A surface built mostly of β-strands poses an awkward chemical problem when it mixes small polar side chains, charges of both signs and only scattered hydrophobic groups. A binder must cover the nonpolar patches without leaving the polar groups short of partners. The site studied here, on 2,4-dihydroxyhept-2-ene-1,7-dioic acid aldolase from Alphaproteobacteria, was such a surface, and the binder was a nanobody. All structures and outcomes below were predicted by computation and judged at the interface; none was measured.

Target sequence: MSQTTAIVATKNASRYLQQLCKHFAHKVEVEFTRAEGTVTLPFGTCRLSADPEHLSMSGASEADNLPRLERFLENHLARFAFRENPTIEWQRSI

Starting nanobody: QVQLQESGGGLVQPGGSLRLSCSASGSALYIAYMGWYRQALGKQRELVANIFAGGVAFYIDSVKGRFTISRDNAKNMVYLQMNSLKPEDTAVYFCNAVALPRPRSSRISNYWGQGTQVTVSS

Predicted starting complex, target first:
Amino acid sequence: MSQTTAIVATKNASRYLQQLCKHFAHKVEVEFTRAEGTVTLPFGTCRLSADPEHLSMSGASEADNLPRLERFLENHLARFAFRENPTIEWQRSI
Amino acid sequence: QVQLQESGGGLVQPGGSLRLSCSASGSALYIAYMGWYRQALGKQRELVANIFAGGVAFYIDSVKGRFTISRDNAKNMVYLQMNSLKPEDTAVYFCNAVALPRPRSSRISNYWGQGTQVTVSS
Repeated sequence: MSQTTAIVATKNASRYLQQLCKHFAHKVEVEFTRAEGTVTLPFGTCRLSADPEHLSMSGASEADNLPRLERFLENHLARFAFRENPTIEWQRSI
Repeated sequence: QVQLQESGGGLVQPGGSLRLSCSASGSALYIAYMGWYRQALGKQRELVANIFAGGVAFYIDSVKGRFTISRDNAKNMVYLQMNSLKPEDTAVYFCNAVALPRPRSSRISNYWGQGTQVTVSS
């Protein structure tokens, strides 16, 4: 089990978290609040955490699936954050 | 820069308990999560548990129901309560933190402690 993390500085973190989680809520298993979210995919688990200035995103999966989780989160965040167009830098813990 | 210091490792019998602690010191804009990894002899380091600043925890399946992670954000501390320990839990346990060290940066960094040995043996 491997993990990757990105932190995005934004004042819209809760909005983006909720938009992403709502988008997937009827497609896959999702639980969320305004501040925390978990999206369970067949190839791994994504977790999101929002505070007033940060959106934190992490993915946990087998190592071969980490790029897939990273692209999943990047692509969907880009839809909701198109005006900010934030730079997303992933850091793998291992 | 963040420095991590672990404590609480040791030798216990199977079925015993240990509580690991990790303190984070230094400067960082934001510590997104803290957690624990372990490395058994001859194996790769693996995630055990982590916890976001908001308190949402993740555990690998082999420790669910036995280990509990908690976090004190005011003190920048993370704890791992390890109950019902088994010989296969024997490893060096490393504290990990993922943080933004500087304002207005999306660049994050991983920080690691030196590790603390946990040995579960009769």

Residues are numbered sequentially along each chain, not by an antibody scheme. Target residues are always marked as such, and all others belong to the nanobody. Each variant was made from the running best, initially the starting design, and compared with it.

The first variant was V98->I/S106->N, both in CDR3. V98 had rested on target T5, while S106 only grazed target I7, T87 and E89. Computed binding was essentially unchanged, and the starting design stayed. I98 kept the T5 contact and N106 hydrogen-bonded to the backbone of target T87, but Y33 and N110 lost their hydrogen bonds to target S93. Gains and losses may have cancelled.

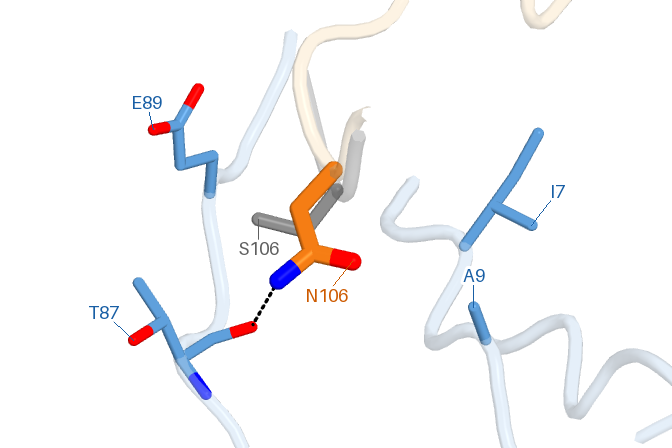
S106->N near target I7, A9, T87 and E89, with the old side chain gray, the new one orange and target residues blue. In every panel, a dashed line is a polar contact in that particular model; a bond that most other predictions lack is treated as absent in the text.

In F58->D/N110->H, the CDR2 residue F58 had lain against target R47 and A60, and N110 in CDR3 had hydrogen-bonded to target S93. The pair came out behind in the prediction and was dropped. No reliable binding arrangement emerged. An aspartate might seem a natural partner for arginine, but it offers little of a ring's covering surface; either swap could have been responsible.

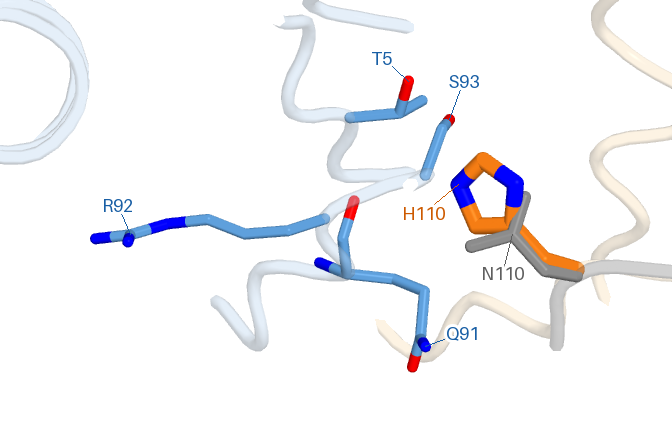
N110->H laid onto the earlier design's pose, with target T5, Q91, R92 and S93.

Y30->Q/A57->D altered CDR1 and CDR2. Y30 had leaned on target I7, D51 and H54 and hydrogen-bonded to D51, whereas A57 scarcely reached target R47. Computed binding went down, so neither swap was kept. The model could not place this variant with confidence. Losing a side chain that supplied both a ring and a hydroxyl is a plausible cause, though the added charge may also have mattered.

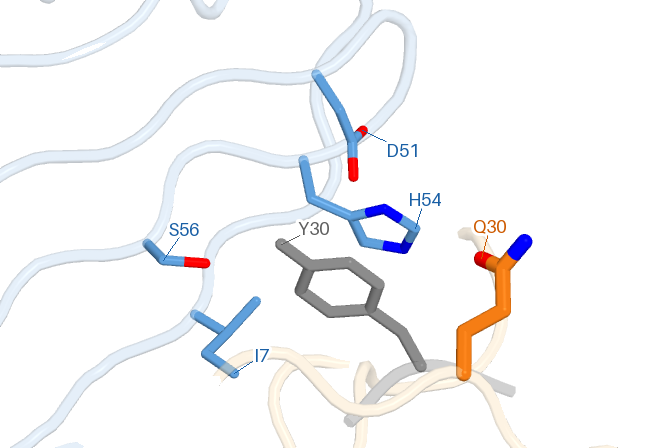
Y30->Q beside target I7, D51, H54 and S56.

V56->I/F58->L changed CDR2 alone. V56 had touched target E36 and made a backbone hydrogen bond to target R47, while F58 covered R47 and A60. The prediction came out level, leaving the starting design in place. I56 spread over target E36, G37 and R47 without that hydrogen bond, L58 met target M1 and R47, and N110 lost its bond to target S93. Other hydrophobic side chains could apparently serve here.

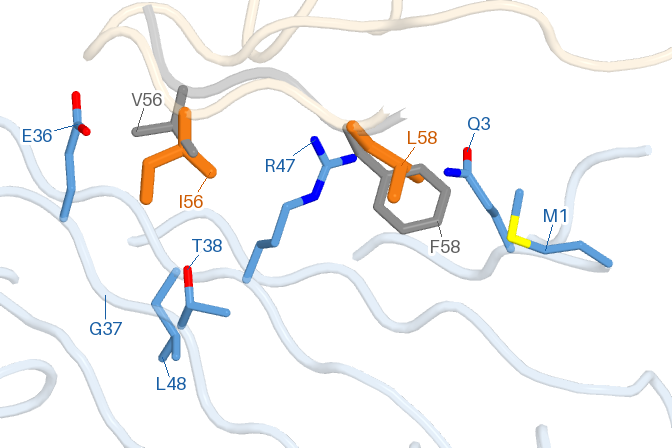
V56->I/F58->L with target M1, Q3, E36, G37, T38, R47 and L48.

S106->N/I108->P combined the marginal S106 with a swap at I108, which had sat against target T5, I7 and Q91. Computed binding went up sharply, and this became the running best. N106 settled on target T87 and E89, P108 on target A6, I7 and Q91, and the neighboring R107 reached target E89. Proline restricts the backbone and may have held CDR3 in a shape suited to these strands and the adjoining loop. N106 had brought no net gain earlier, which points toward the proline, but neither swap was tested alone.

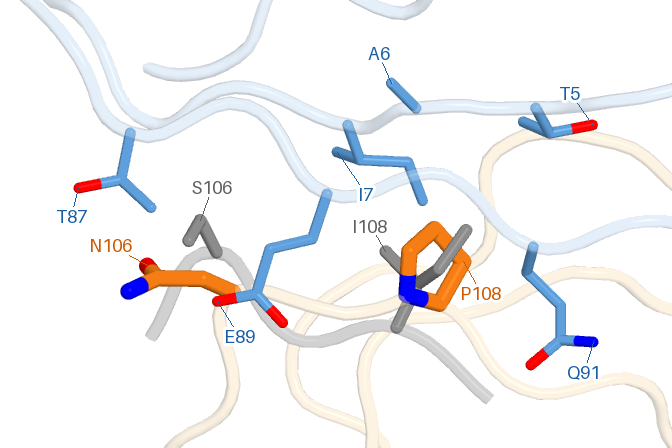
I108->P and S106->N with target T5, A6, I7, T87, E89 and Q91.

Y33->I replaced a CDR1 tyrosine that both contacted and hydrogen-bonded to target Q3 and T5. The swap was predicted to stabilize the complex and was carried forward. I33 touched only target T5, but contacts appeared elsewhere: framework L47 formed a backbone-to-backbone hydrogen bond with target M1, F52 reached target S56, and F58 reached target T45. The smaller side chain probably let the nanobody seat itself differently, repaying the lost hydrogen bonds.

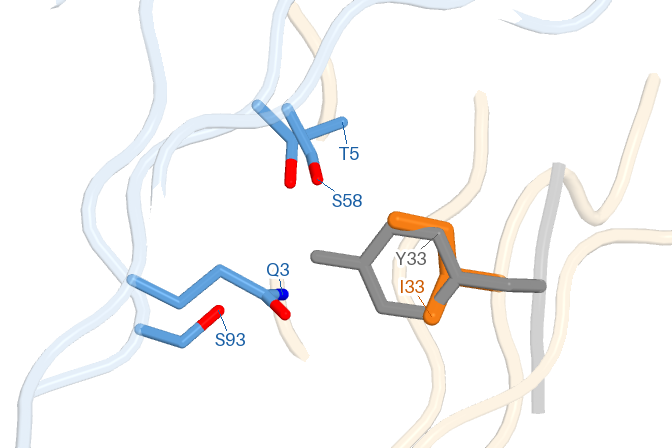
Y33->I near target Q3, T5, S58 and S93.

Next came F58->V/R107->S. F58 now spanned target T45, R47 and A60, while R107 lay on target E89 and hydrogen-bonded to the backbone of target W90. The variant fell far behind in the prediction and was discarded. V58 retained only R47, and S107 hydrogen-bonded to E89. L47 lost its hold on target M1, and N50 its bond to target R47. Shortening both side chains seems to have loosened the wider interface.

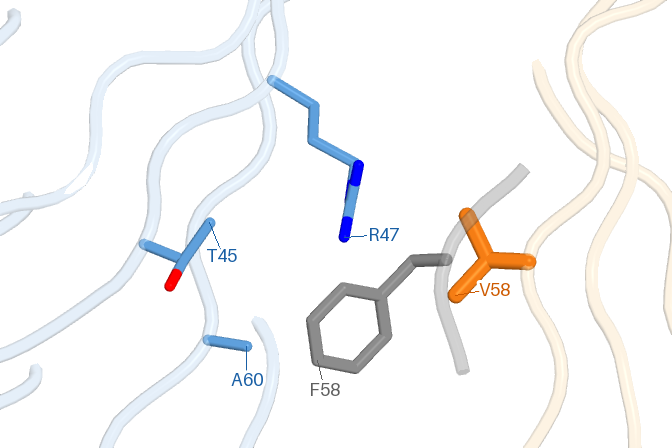
F58->V beside target T45, R47 and A60.

R107->W changed only the arginine that met target E89 and the W90 backbone. Computed binding declined, and R107 stayed. The tryptophan still lay against E89 but made no bond to W90, and P108 slipped from target A6 toward E89. A bulky neutral ring was probably a poor substitute for a flexible cation beside a glutamate.

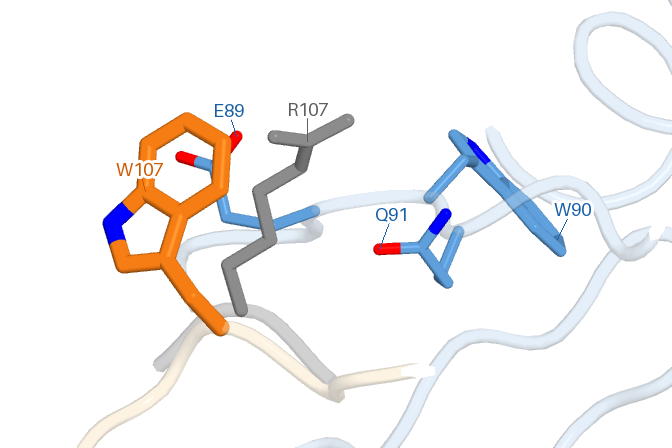
R107->W with target E89, W90 and Q91.

A32->H enlarged a CDR1 residue that touched target I7. Predicted binding held steady, and the alanine was retained. H32 also contacted I7, but Y30 lost its packing against target I7 and H54, and F52 shifted from target S56 to S58. The extra bulk appeared merely to redistribute contacts.

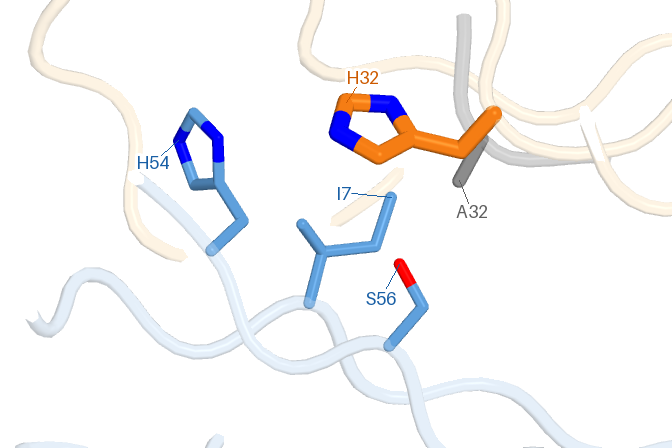
A32->H near target I7, H54 and S56.

In V56->F/N110->Q, V56 had its contact with target E36 and its backbone bond to target R47. N110 by now touched and hydrogen-bonded to target Q91 and S93, and also bonded to the backbone of target R92. This pair came out ahead in the prediction and became the running best. F56 covered target E36, G37 and R47 while keeping the backbone bond, and Q110 preserved the asparagine's partners. Y37 gained target S93, although R107 left target E89. A ring suits the exposed surface beside a glycine, but the credit cannot be divided between the swaps.

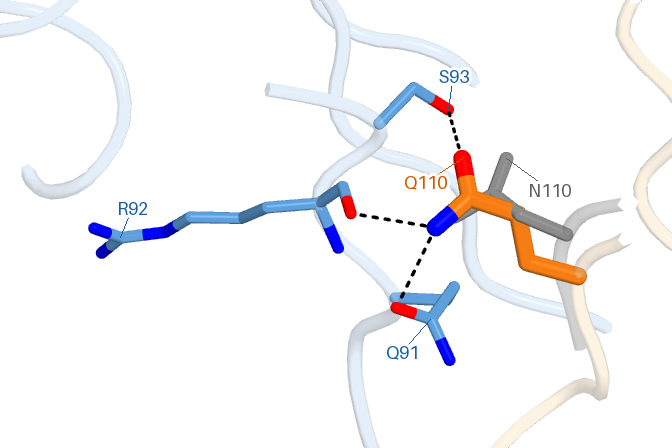
N110->Q with target Q91, R92 and S93.

F56->D/A99->K put charges in place of the ring over target E36, G37 and R47 and of a CDR3 alanine that just brushed target I7. The change was predicted to destabilize the complex severely and was rejected. No dependable pose was found. D56 may have been repelled by target E36, or K99 may have been hard to accommodate near the hydrophobic I7.

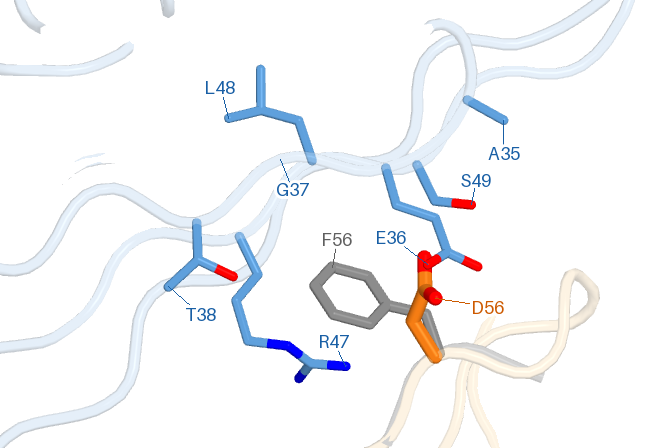
F56->D laid onto the earlier design's pose, with target A35, E36, G37, T38, R47, L48 and S49.

F56->L exchanged the same ring, over target E36, G37 and R47, for an aliphatic side chain. Computed binding barely moved, and F56 remained. L56 lay against target E36 and R47 and made backbone hydrogen bonds to both, while Q110 lost its bond to target Q91. Aromaticity therefore seemed unnecessary here, provided the side chain was hydrophobic and fitted.

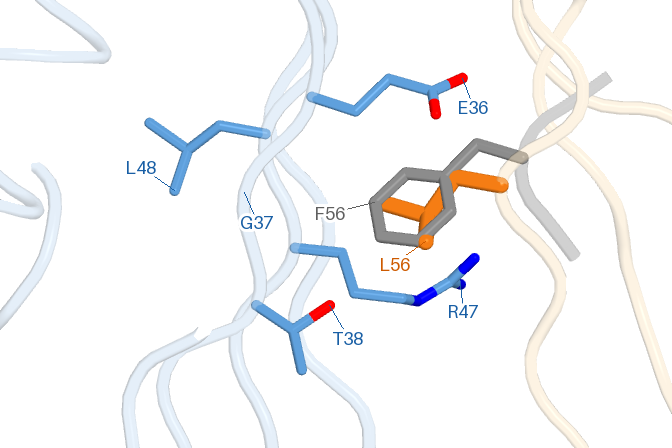
F56->L beside target E36, G37, T38, R47 and L48.

F58->Y/P108->H involved the ring on target T45, R47 and A60 and the proline on target A6, I7 and Q91, whose backbone also bonded to Q91. The prediction put this variant behind, and it was set aside. Both new residues kept the old partners, and H108 added hydrogen bonds to target T5. However, Y30 lost target D51 and H54, and A32 lost target I7. Local gains may have been paid for by displacing CDR1 or by giving up the proline's rigidity.

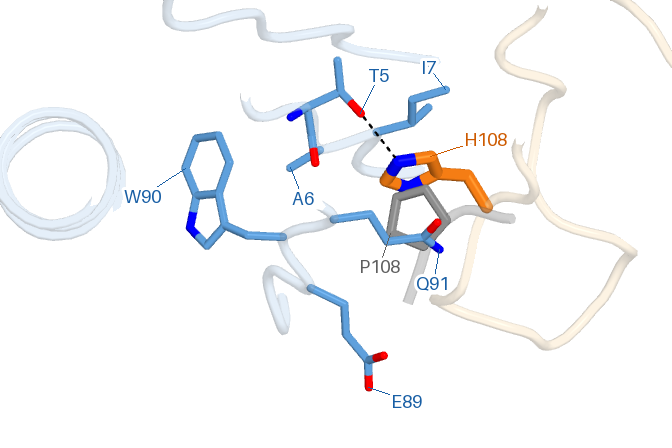
P108->H with target T5, A6, I7, E89, W90 and Q91.

F52->V shortened a CDR2 residue that stretched across target R47, S49, S56 and S58. Computed binding dropped steeply, so F52 was kept. Valine reached only R47, and despite some new contacts nearby, the hydrogen bonds from Y30 to target D51 and from L47 to target M1 disappeared. Small serines leave a shallow surface that a broad ring can cover, and this one probably steadied the whole pose.

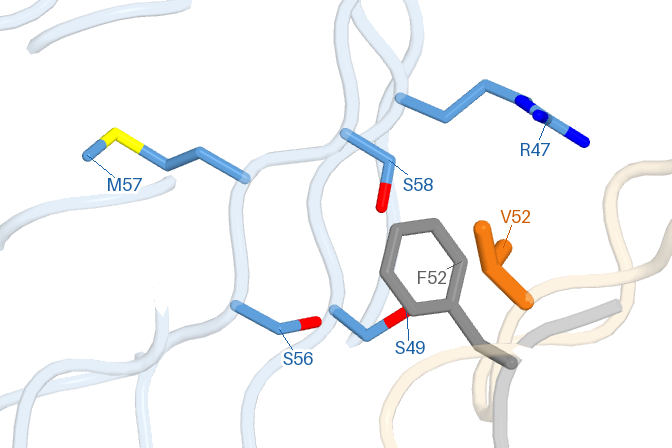
F52->V near target R47, S49, S56, M57 and S58.

R107->K kept the positive charge at a position that now rested on target Q91. The two designs were about even in the prediction, and arginine stayed. K107 touched target W90 and Q91, while P108 gained target E89 and N106 lost target T87. Together with the tryptophan result, this suggested that a long, flexible cation mattered more than arginine itself.

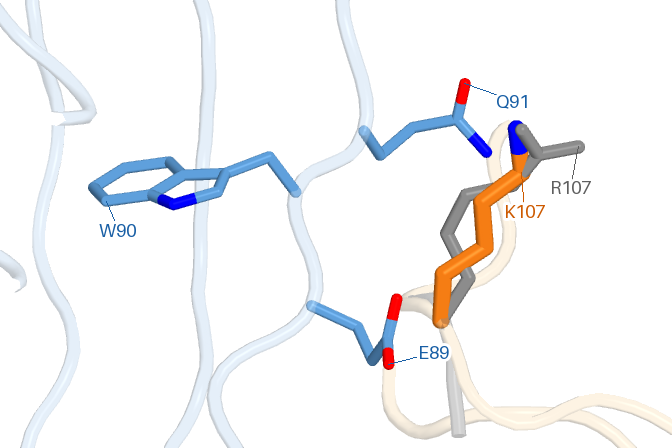
R107->K with target E89, W90 and Q91.

In Y30->G/R107->N, the tyrosine had hydrogen-bonded to target D51 and leaned on target H54, and the arginine had lain on target Q91. The swaps were predicted to destabilize the complex and were not adopted. G30 made no lasting contact. N107 touched target E89 and hydrogen-bonded to Q91, but N106 lost target E89 and P108 lost target A6. Both the missing ring and the missing charge could have contributed.

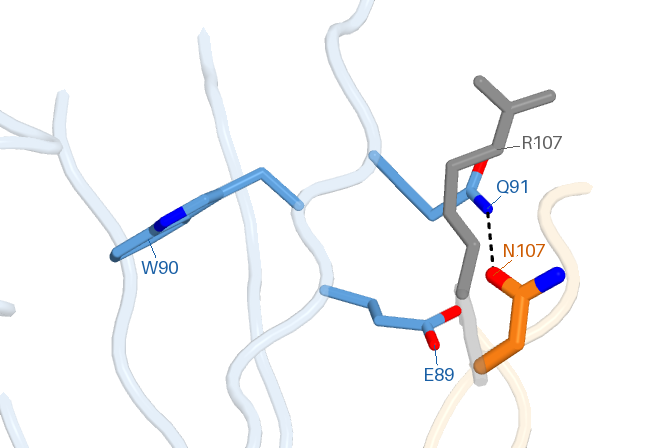
R107->N beside target E89, W90 and Q91.

F56->R placed a cation where the ring had covered target E36, G37 and R47. Computed binding went down markedly, and the running best was unchanged. The model found no convincing arrangement for the complex. Although target E36 offered an opposite charge, target R47 lay alongside it, so a charge of either sign may meet repulsion here as well as the cost of shedding water.

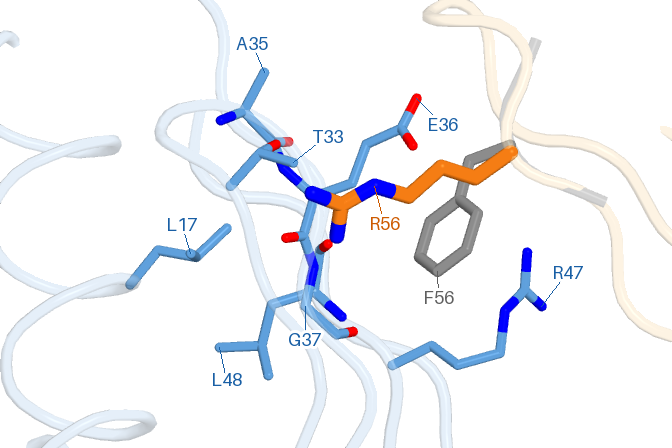
F56->R laid onto the earlier design's pose, with target L17, T33, A35, E36, G37, R47 and L48.

F56->W/V98->Y enlarged the residues on target E36, G37 and R47 and on target T5. This variant trailed in the prediction and was dropped. W56 extended to target L48 but lacked the backbone bond to R47, and Y98 extended to target Q91. Meanwhile L47 lost target M1 and Y37 lost target S93. One or both larger rings may have propped the surfaces apart.

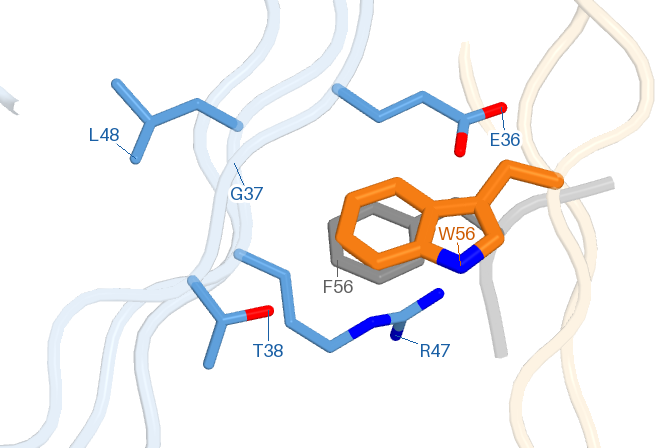
F56->W with target E36, G37, T38, R47 and L48.

The best design overall carried Y33->I/V56->F/S106->N/I108->P/N110->Q. It came out far ahead of the start in the prediction, with a confidently modelled interface.

Final nanobody: QVQLQESGGGLVQPGGSLRLSCSASGSALYIAIMGWYRQALGKQRELVANIFAGGFAFYIDSVKGRFTISRDNAKNMVYLQMNSLKPEDTAVYFCNAVALPRPRSNRPSQYWGQGTQVTVSS

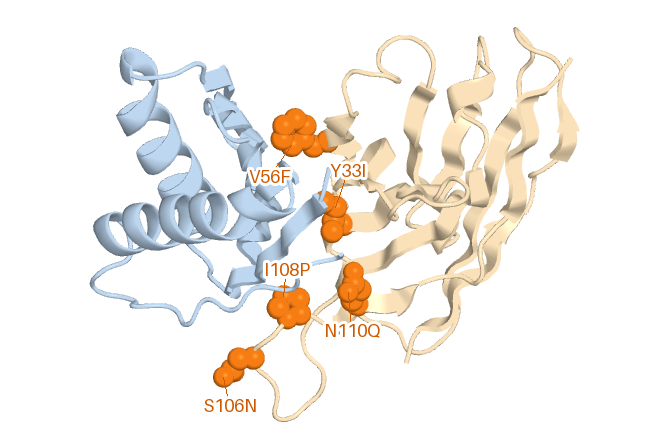
The whole final complex, with the target pale blue, the nanobody pale orange and side chains that differ from the start as orange spheres.

Against this target, the predictions favor hydrophobic cover from CDR2 around target R47. The clearest case is a broad ring at position 52, over target S49, S56 and S58. Position 56 suits phenylalanine or leucine over target E36 and R47, and position 58 suits phenylalanine, with leucine tolerated in one pairing. In CDR1 they favor isoleucine over tyrosine at 33 and, on evidence from paired swaps only, keeping Y30 at target D51 and H54.

In CDR3 the favored combination is N106 against target T87 and E89, arginine or lysine at 107, proline at 108 against target A6, I7 and Q91, and an amide at 110 to hydrogen-bond along target Q91 to S93. The predictions argue against charge at 56, shrinking 52 to valine and tryptophan at 107, and less certainly against aspartate or valine at 58. They also disfavor local gains that cost the backbone bond between L47 and target M1, which was lost in several variants that fell behind.